# Mutations in a minibinder against Mob1/phocein from Harpellales

The surface of Mob1/phocein covered by this 91-residue minibinder was largely helical. It ran from a charged region bordered by a loop, across a hydrophobic patch, to a helix near the target's N terminus. The binder's first helix spanned the charged and hydrophobic regions, while its second reached the N-terminal helix.

Target sequence: MIAFNNIKKVWESGIDPKEATKQSVNGSAKFQIRQFAESTLGKDSLKIAVMLPEGEDIKEWIASHLLDFYNHTNVLFCAVSHLCTETSCPVMSSGPRFQYLWTDKTKNVKAAKYSACKYIMTLMSWVNQMIDDENVFPRDSEVEFSDDFLTTIAPKIFSRLIRVYGHIYHHHYSDTTKIGLDTMLNTSFHHFILFVTRFRLVEGRELEPFREIIKYVY

Starting binder sequence: DDDDDDDDRRSRRAKKWEKRRRKSLEKFLEELMETAMEKMRKIQAQMDEIESSSDDDDNKKKKKKLKENMELLEQLLSLLERLLEMLKKVR

Modelled complex:
Amino acid sequence: MIAFNNIKKVWESGIDPKEATKQSVNGSAKFQIRQFAESTLGKDSLKIAVMLPEGEDIKEWIASHLLDFYNHTNVLFCAVSHLCTETSCPVMSSGPRFQYLWTDKTKNVKAAKYSACKYIMTLMSWVNQMIDDENVFPRDSEVEFSDDFLTTIAPKIFSRLIRVYGHIYHHHYSDTTKIGLDTMLNTSFHHFILFVTRFRLVEGRELEPFREIIKYVY
Amino acid sequence: DDDDDDDDRRSRRAKKWEKRRRKSLEKFLEELMETAMEKMRKIQAQMDEIESSSDDDDNKKKKKKLKENMELLEQLLSLLERLLEMLKKVR
């Protein structure tokens, strides 16, 4: 278990949370559409990269990409997390029209209203726990994924991960451009969208916060 | 072909995933470092240009913002380097 706990410890030890002058741009992803189209790397090769290779198991393919996007969103959010405080982002949102509550029946959490930072940290910890659970992600190649991996488990994980992108785009995009994070954010999101649409991992309603950006993905 | 080690057979998927996670994360971090260093070079060039032009209030304000962004980039690069070193230790 390398990615999340180690990354979290490094970020917690190194980031000064007092950068108040770096306010996120209020409003919609419309500010960012031209920059998204201009700063995405390797668009055509991404369309090929998401294709299931001949002979590859679809559940393995999806699990592998889930791990990559978990790492991407973890790093991308950590890089701007000092700007995502209880004061600046008191609710988890992708702009004013899309707010999210955290639910976790296994921990008896029913629709909790978290700040964006708490929500995303809880989300990352939750994904990490699922990745480490051999009943969800079997380590033995002779063990099949559960029957509901494609229909329930993976879609739930991807539907929550897209919210991390949504929060960064709607509330922290200008901050990403100040430190050159925007090219990799856009490339990672482009890859993510191509992947989840190809394998039907995210419902159309979860894509609404990205309606204008997605026109430039396809 | 090594038939002797059932733990190796049981761990083949886990080794594949660990190798993929490490390679993918290393590549992502290296590309982030590259784009951050390119941004630093652009900021340094902008600061050098302001130093050679007039010293009015607008230029002083721009220089201050550029210095703040440079400090953030230095922090980001430091953290990315620490993450890369951490990944090398896990090998």
């Amino acid at each position: 278990m390398i990615a999340f706990n180690n990354i979290k410890k490094v970020w917690e030890s190194g980031i000064d949370p007092k950068e108040a002058t770096k306010q996120s741009v209020n409003g919609s992803a419309k500010f960012q559409i031209r920059q998204f189209a201009e700063s995405t790397l390797g668009k055509d090769s991404l369309k090929i990269a998401v294709m299931l290779p001949e002979g590859e198991d679809i559940k393995e393919w999806i699990a592998s990409h889930l791990l990559d996007f978990y790492n991407h969103t973890n790093v991308l959010f950590c890089a701007v997390s000092h700007l995502c405080t209880e004061t600046s982002c008191p609710v988890m949102s992708s702009g004013p029209r899309f707010q999210y509550l955290w639910t976790d029946k296994t921990k008896n959490v029913k629709a909790a209203k978290y700040s964006a930072c708490k929500y995303i940290m809880t989300l990352m910890s939750w994904v990490n726990q699922m990745i480490d659970d051999e009943n969800v992600f079997p380590r033995d190649s002779e063990v099949e994924f559960s029957d509901d991996f494609l229909t329930t488990i993976a879609p739930k994980i991807f539907s929550r991960l897209i919210r991390v992108y949504g929060h960064i785009y709607h509330h922290h995009y200008s901050d990403t451009t100040k430190i050159g994070l925007d090219t990799m954010l856009n490339t990672s999101f482009h890859h993510f969208i191509l992947f989840v649409t190809r394998f039907r991992l995210v419902e159309g309603r979860e894509l609404e916060p990205f309606r204008e950006i997605i026109k430039y993905v396809y | 072909d090594d038939d002797d080690d059932d733990d190796d057979r049981r761990s083949r998927r886990a080794k594949k995933w660990e190798k993929r996670r490490r390679k993918s994360l290393e590549k992502f971090l290296e590309e982030l470092m590259e784009t951050a260093m390119e941004k630093m070079r652009k900021i340094q060039a902008q600061m050098d240009e302001i130093e050679s032009s007039s010293d009015d209030d607008d230029n002083k304000k721009k220089k201050k913002k550029l210095k703040e962004n440079m400090e953030l980039l230095e922090q980001l690069l430091s953290l990315l380097e620490r993450l890369l070193e951490m990944l090398k230790k896990v090998r």

All structures and effects described here came from computational prediction, and none was measured. Each design was made by mutating the best design so far and was compared with it.

## R82L

R82L, in the binder's second helix, left computed binding essentially unchanged. The arginine had only grazed the target's V10 and G14, whereas leucine rested against V10. This added nonpolar contact brought no evident benefit, and the mutation was not kept.

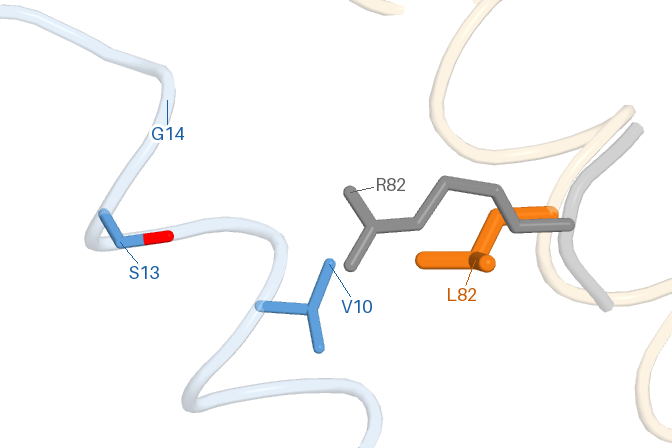
R82L beside the target's V10, S13 and G14, with the old side chain gray, the new one orange and target residues blue. Throughout, dashed lines are the polar contacts of just the one model drawn; the text goes by what most predictions agree on, which may be fewer bonds.

## L25V

L25V, in the first helix, gave a far poorer predicted binder and was discarded. Both side chains lay against the target's N71, but with valine the binder shifted and its W17 lost a hydrogen bond to the target's E60. Valine is shorter and less favorable in helices, so it may have supported the original placement less well.

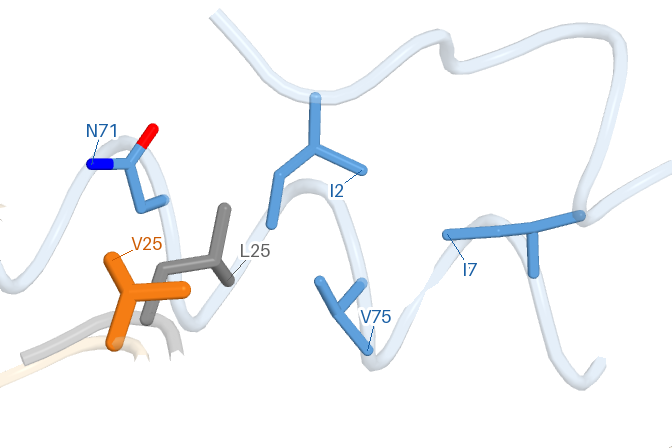
L25V with the target's I2, I7, N71 and V75.

## L79V

Computed binding held steady with L79V, in the second helix. Leucine had contacted the target's W11, and valine reached V10 and G14 as well. Elsewhere, the binder's Q75 gained contacts while its K39 lost touch with the target's I179. The starting design remained the best so far.

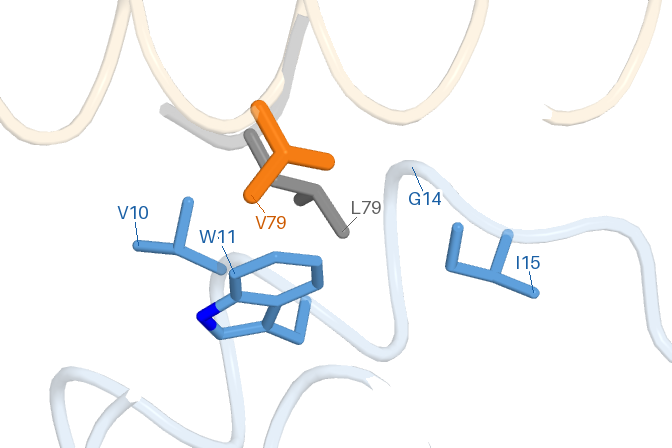
L79V with the target's V10, W11, G14 and I15.

## K16H

K16H, in the first helix, was expected to reduce affinity and was dropped. Lysine had formed a salt bridge with the target's E56, but histidine found no stable partner. Being shorter and mostly uncharged, it probably could not serve this acidic site.

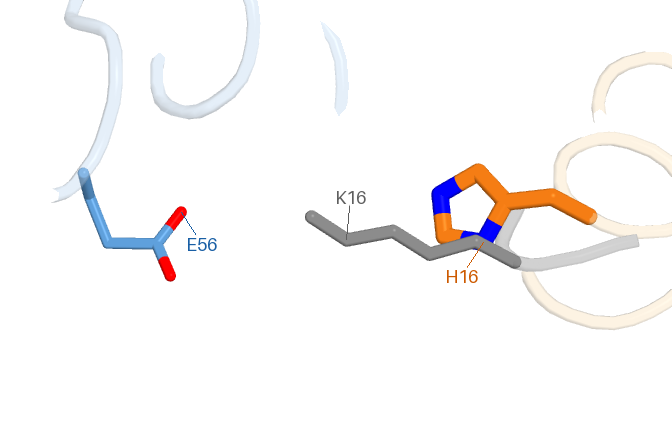
K16H near the target's E56.

## L73I

With L73I, in the second helix, computed binding went up. Both isomers lay against the target's I179, and the binder's T35 gained contact with the target's T183. Isoleucine may have fitted more closely, although the contacts did not establish why it helped. The hydrogen bond from the binder's W17 to the target's E60 disappeared here too, suggesting that it was dispensable. This became the best design so far.

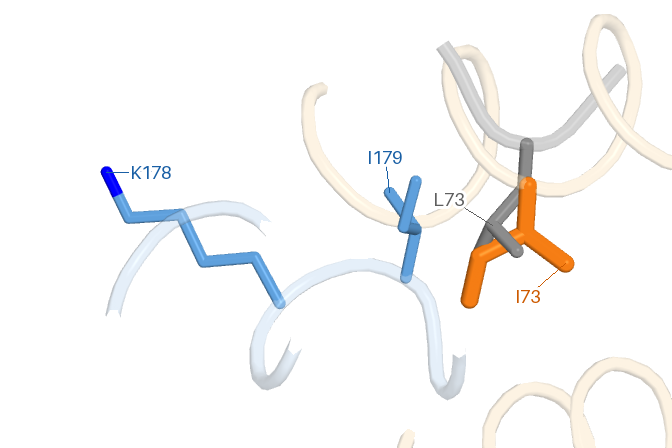
L73I beside the target's K178 and I179.

## A14L

A14L, in the first helix, made no appreciable difference to predicted affinity. Leucine leaned on the target's R139 just as alanine had, so the site appeared to accept extra bulk without rewarding it. Alanine was retained.

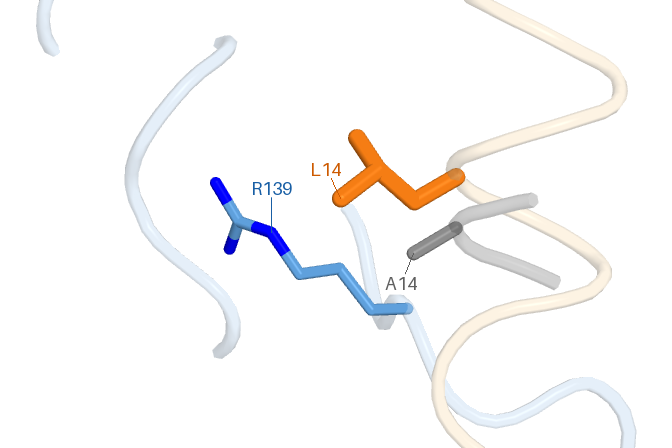
A14L beside the target's R139.

## L72N + L79W

L72N + L79W, both in the second helix, produced an equivalent predicted binder and was not adopted. L72 had scarcely reached the target's I179, while asparagine contacted both K178 and I179. Tryptophan kept leucine's contacts with the target's V10 and W11 and extended to V75, C78 and A79. Lost polar contacts along the binder's first helix may have offset this broader packing.

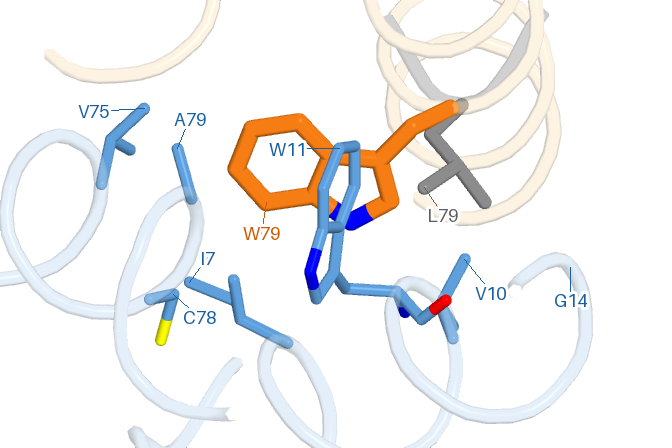
L79W among the target's I7, V10, W11, G14, V75, C78 and A79.

## K16R + S24N

K16R + S24N, both in the first helix, was expected to enhance affinity. Lysine had paired with the target's E56, whereas arginine, with its broad guanidinium group, bridged E56 and E60. Asparagine preserved serine's hydrogen bond to the target's D68 and also nestled against that residue. Either mutation could have supplied the gain, and both joined L73I in the best design so far.

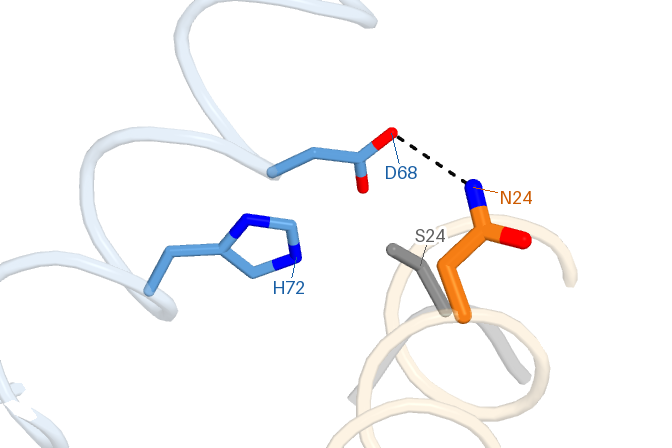
S24N beside the target's D68 and H72.

## T35Q + A36Q

Computed binding stayed level with T35Q + A36Q, in the first helix. Q35 still touched the target's T183 but lacked threonine's hydrogen bond to the G180 backbone. Q36 bonded to the backbone of the target's I179, which alanine had only brushed. The exchange may have balanced out, and neither mutation was kept.

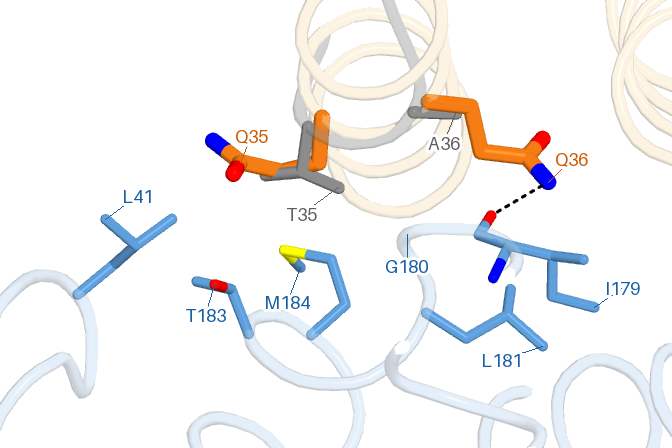
T35Q + A36Q near the target's I179, G180, L181, T183 and M184.

## E18R + L80K

E18R + L80K, one mutation in each helix, made a poorer predicted binder and was set aside. Neither position contacted the target consistently, before or after. The binder nevertheless moved, bringing its R21 close to the target's like-charged R139. Added positive charge or disturbed packing within the binder might have been responsible, but the cause remained unclear.

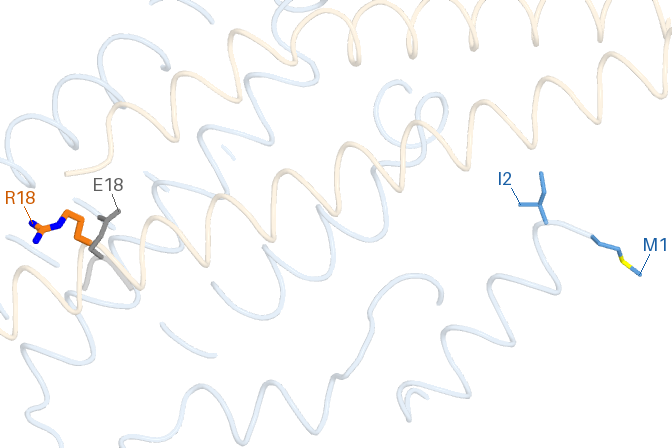
E18R with the target's M1 and I2.

## R10K + A36S

R10K + A36S, in the first helix, was neutral for predicted affinity and was not carried forward. Arginine had formed a salt bridge with the target's E134 and lain against D140, while lysine merely skimmed R139. Serine added a hydrogen bond to the target's I179 backbone that alanine could not make. Either the salt bridge mattered little or the new bond compensated.

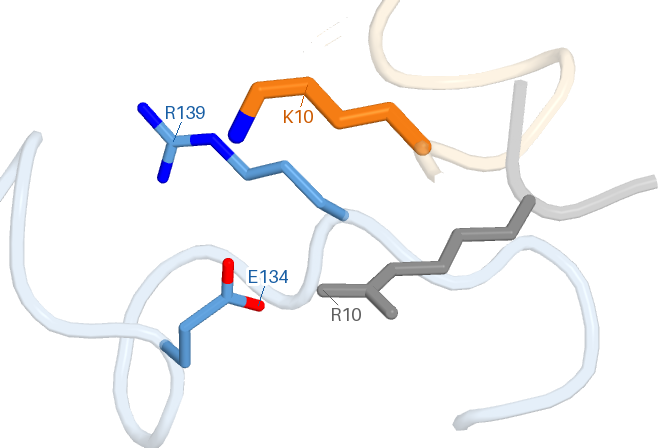
R10K near the target's E134 and R139, with the old binder laid onto the new pose.

## R20E + L32H

Computed binding went down sharply with R20E + L32H, in the first helix, and the pair was rejected. R20 had contacted the target's S64, hydrogen-bonded to H65 and paired with D68. Glutamate barely reached D68 and shared its charge. L32 had rested on the target's L181 and M184, but the more polar histidine kept only M184, and the binder's F28 lost the target's V75 and L76. Both mutations plausibly contributed.

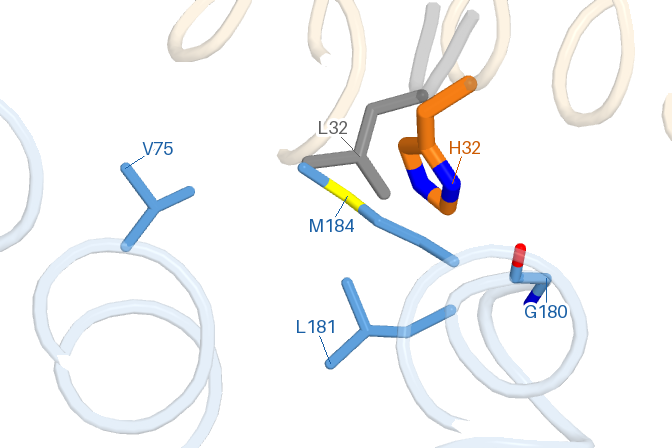
L32H with the target's V75, G180, L181 and M184.

## W17A + E18Q

W17A + E18Q, in the first helix, was expected to reduce affinity and was not retained. Tryptophan had fitted against the target's L67, F137, P138, R139 and F145. Alanine made no lasting contact, and the binder shifted. Position 18 was out of steady contact as either residue, so loss of the aromatic ring was the likelier, though untested, cause.

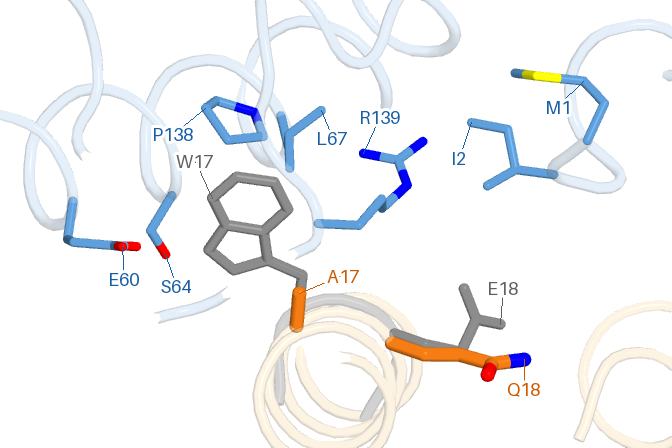
W17A + E18Q with the target's M1, I2, E60, S64, L67, P138 and R139.

## R13D + N24Y

R13D + N24Y, in the first helix, yielded a much poorer predicted binder and was discarded. R13 had paired with the target's E60 and hydrogen-bonded to the backbone of P138, D140 and V143. Aspartate lost these bonds and, despite bonding to S141, placed negative charge beside D140. Tyrosine touched the target's D68 without asparagine's hydrogen bond. The charge reversal seemed the greater disruption, but was not examined alone.

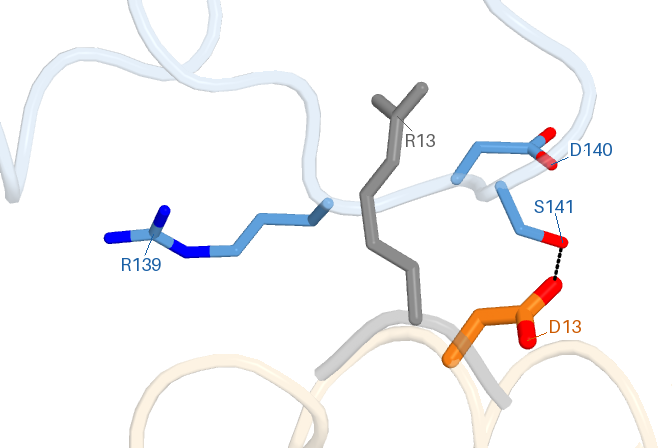
R13D near the target's R139, D140 and S141, with the old binder laid onto the new pose.

## L79E

L79E, in the second helix, left computed binding about where it was and was not kept. Glutamate maintained leucine's contacts with the target's W11 and G14, and added contact with I15, including a hydrogen bond to its backbone. As with valine and tryptophan, the position appeared tolerant of very different chemistry.

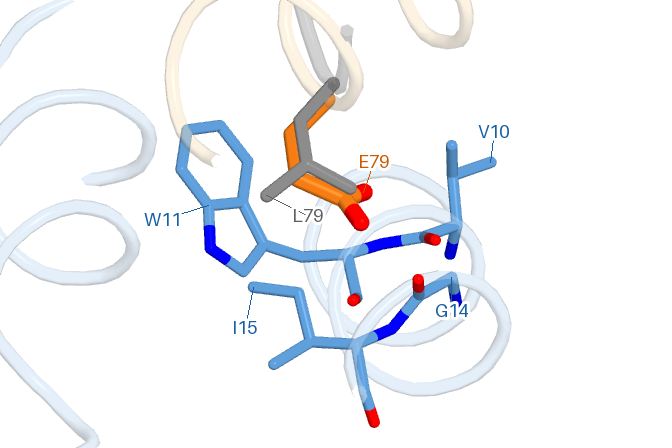
L79E with the target's V10, W11, G14 and I15.

## F28I + M86L

Computed binding fell with F28I + M86L, in the first and second helices respectively, and neither was adopted. Phenylalanine had contacted the target's H72, V75, L76 and M184, while isoleucine lost L76 and gained N71. Methionine had lain against the target's N6, but leucine only grazed V10. Shallower packing at either site could have explained the decline.

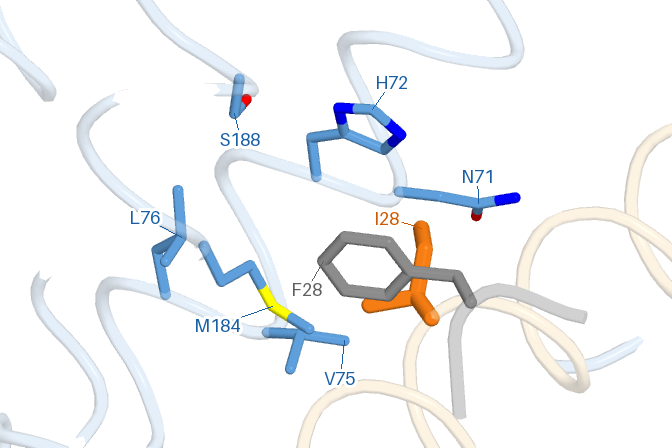
F28I among the target's N71, H72, V75, L76, M184 and S188.

## The resulting design

The best design overall carried K16R + S24N + L73I. It was a far better predicted binder than the starting design, and its interface was modelled with confidence.

Final binder sequence: DDDDDDDDRRSRRAKRWEKRRRKNLEKFLEELMETAMEKMRKIQAQMDEIESSSDDDDNKKKKKKLKENMELIEQLLSLLERLLEMLKKVR

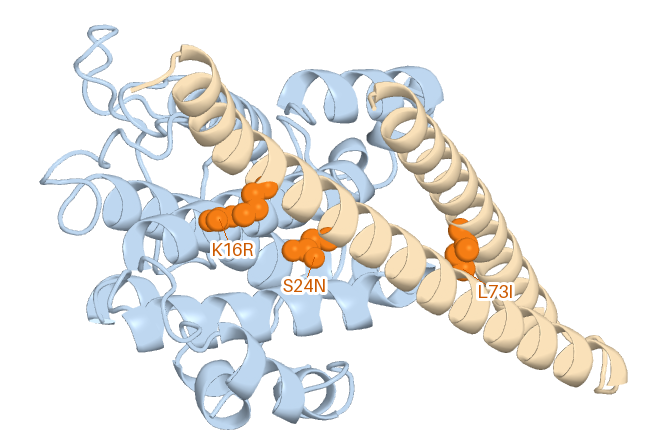
The final complex, with the target pale blue, the binder pale orange and side chains that differ from the start shown as orange spheres.

## What the predictions favored

The predictions favored long, positively charged side chains along the target's acidic region: binder R13 against E60 and the loop backbone, R16 against E56 and E60, and R20 against D68. A small hydrogen-bonding residue at binder position 24 also suited the target's D68.

Large nonpolar side chains carried the rest of the modelled interface. Binder W17 lay against the target's L67, F137 and F145, F28 against V75, L76 and M184, and L32 against L181 and M184. Single mutations supported leucine over valine at binder position 25, and isoleucine over leucine at position 73, beside the target's I179. Binder positions 14, 79 and 82 tolerated the replacements tried, without predicted gain.

The predictions argued against histidine at binder position 16 and valine at 25. On the weaker evidence of paired mutations, they also disfavored acidic residues at 13 and 20, smaller side chains at 17 and 28, and a polar residue at 32.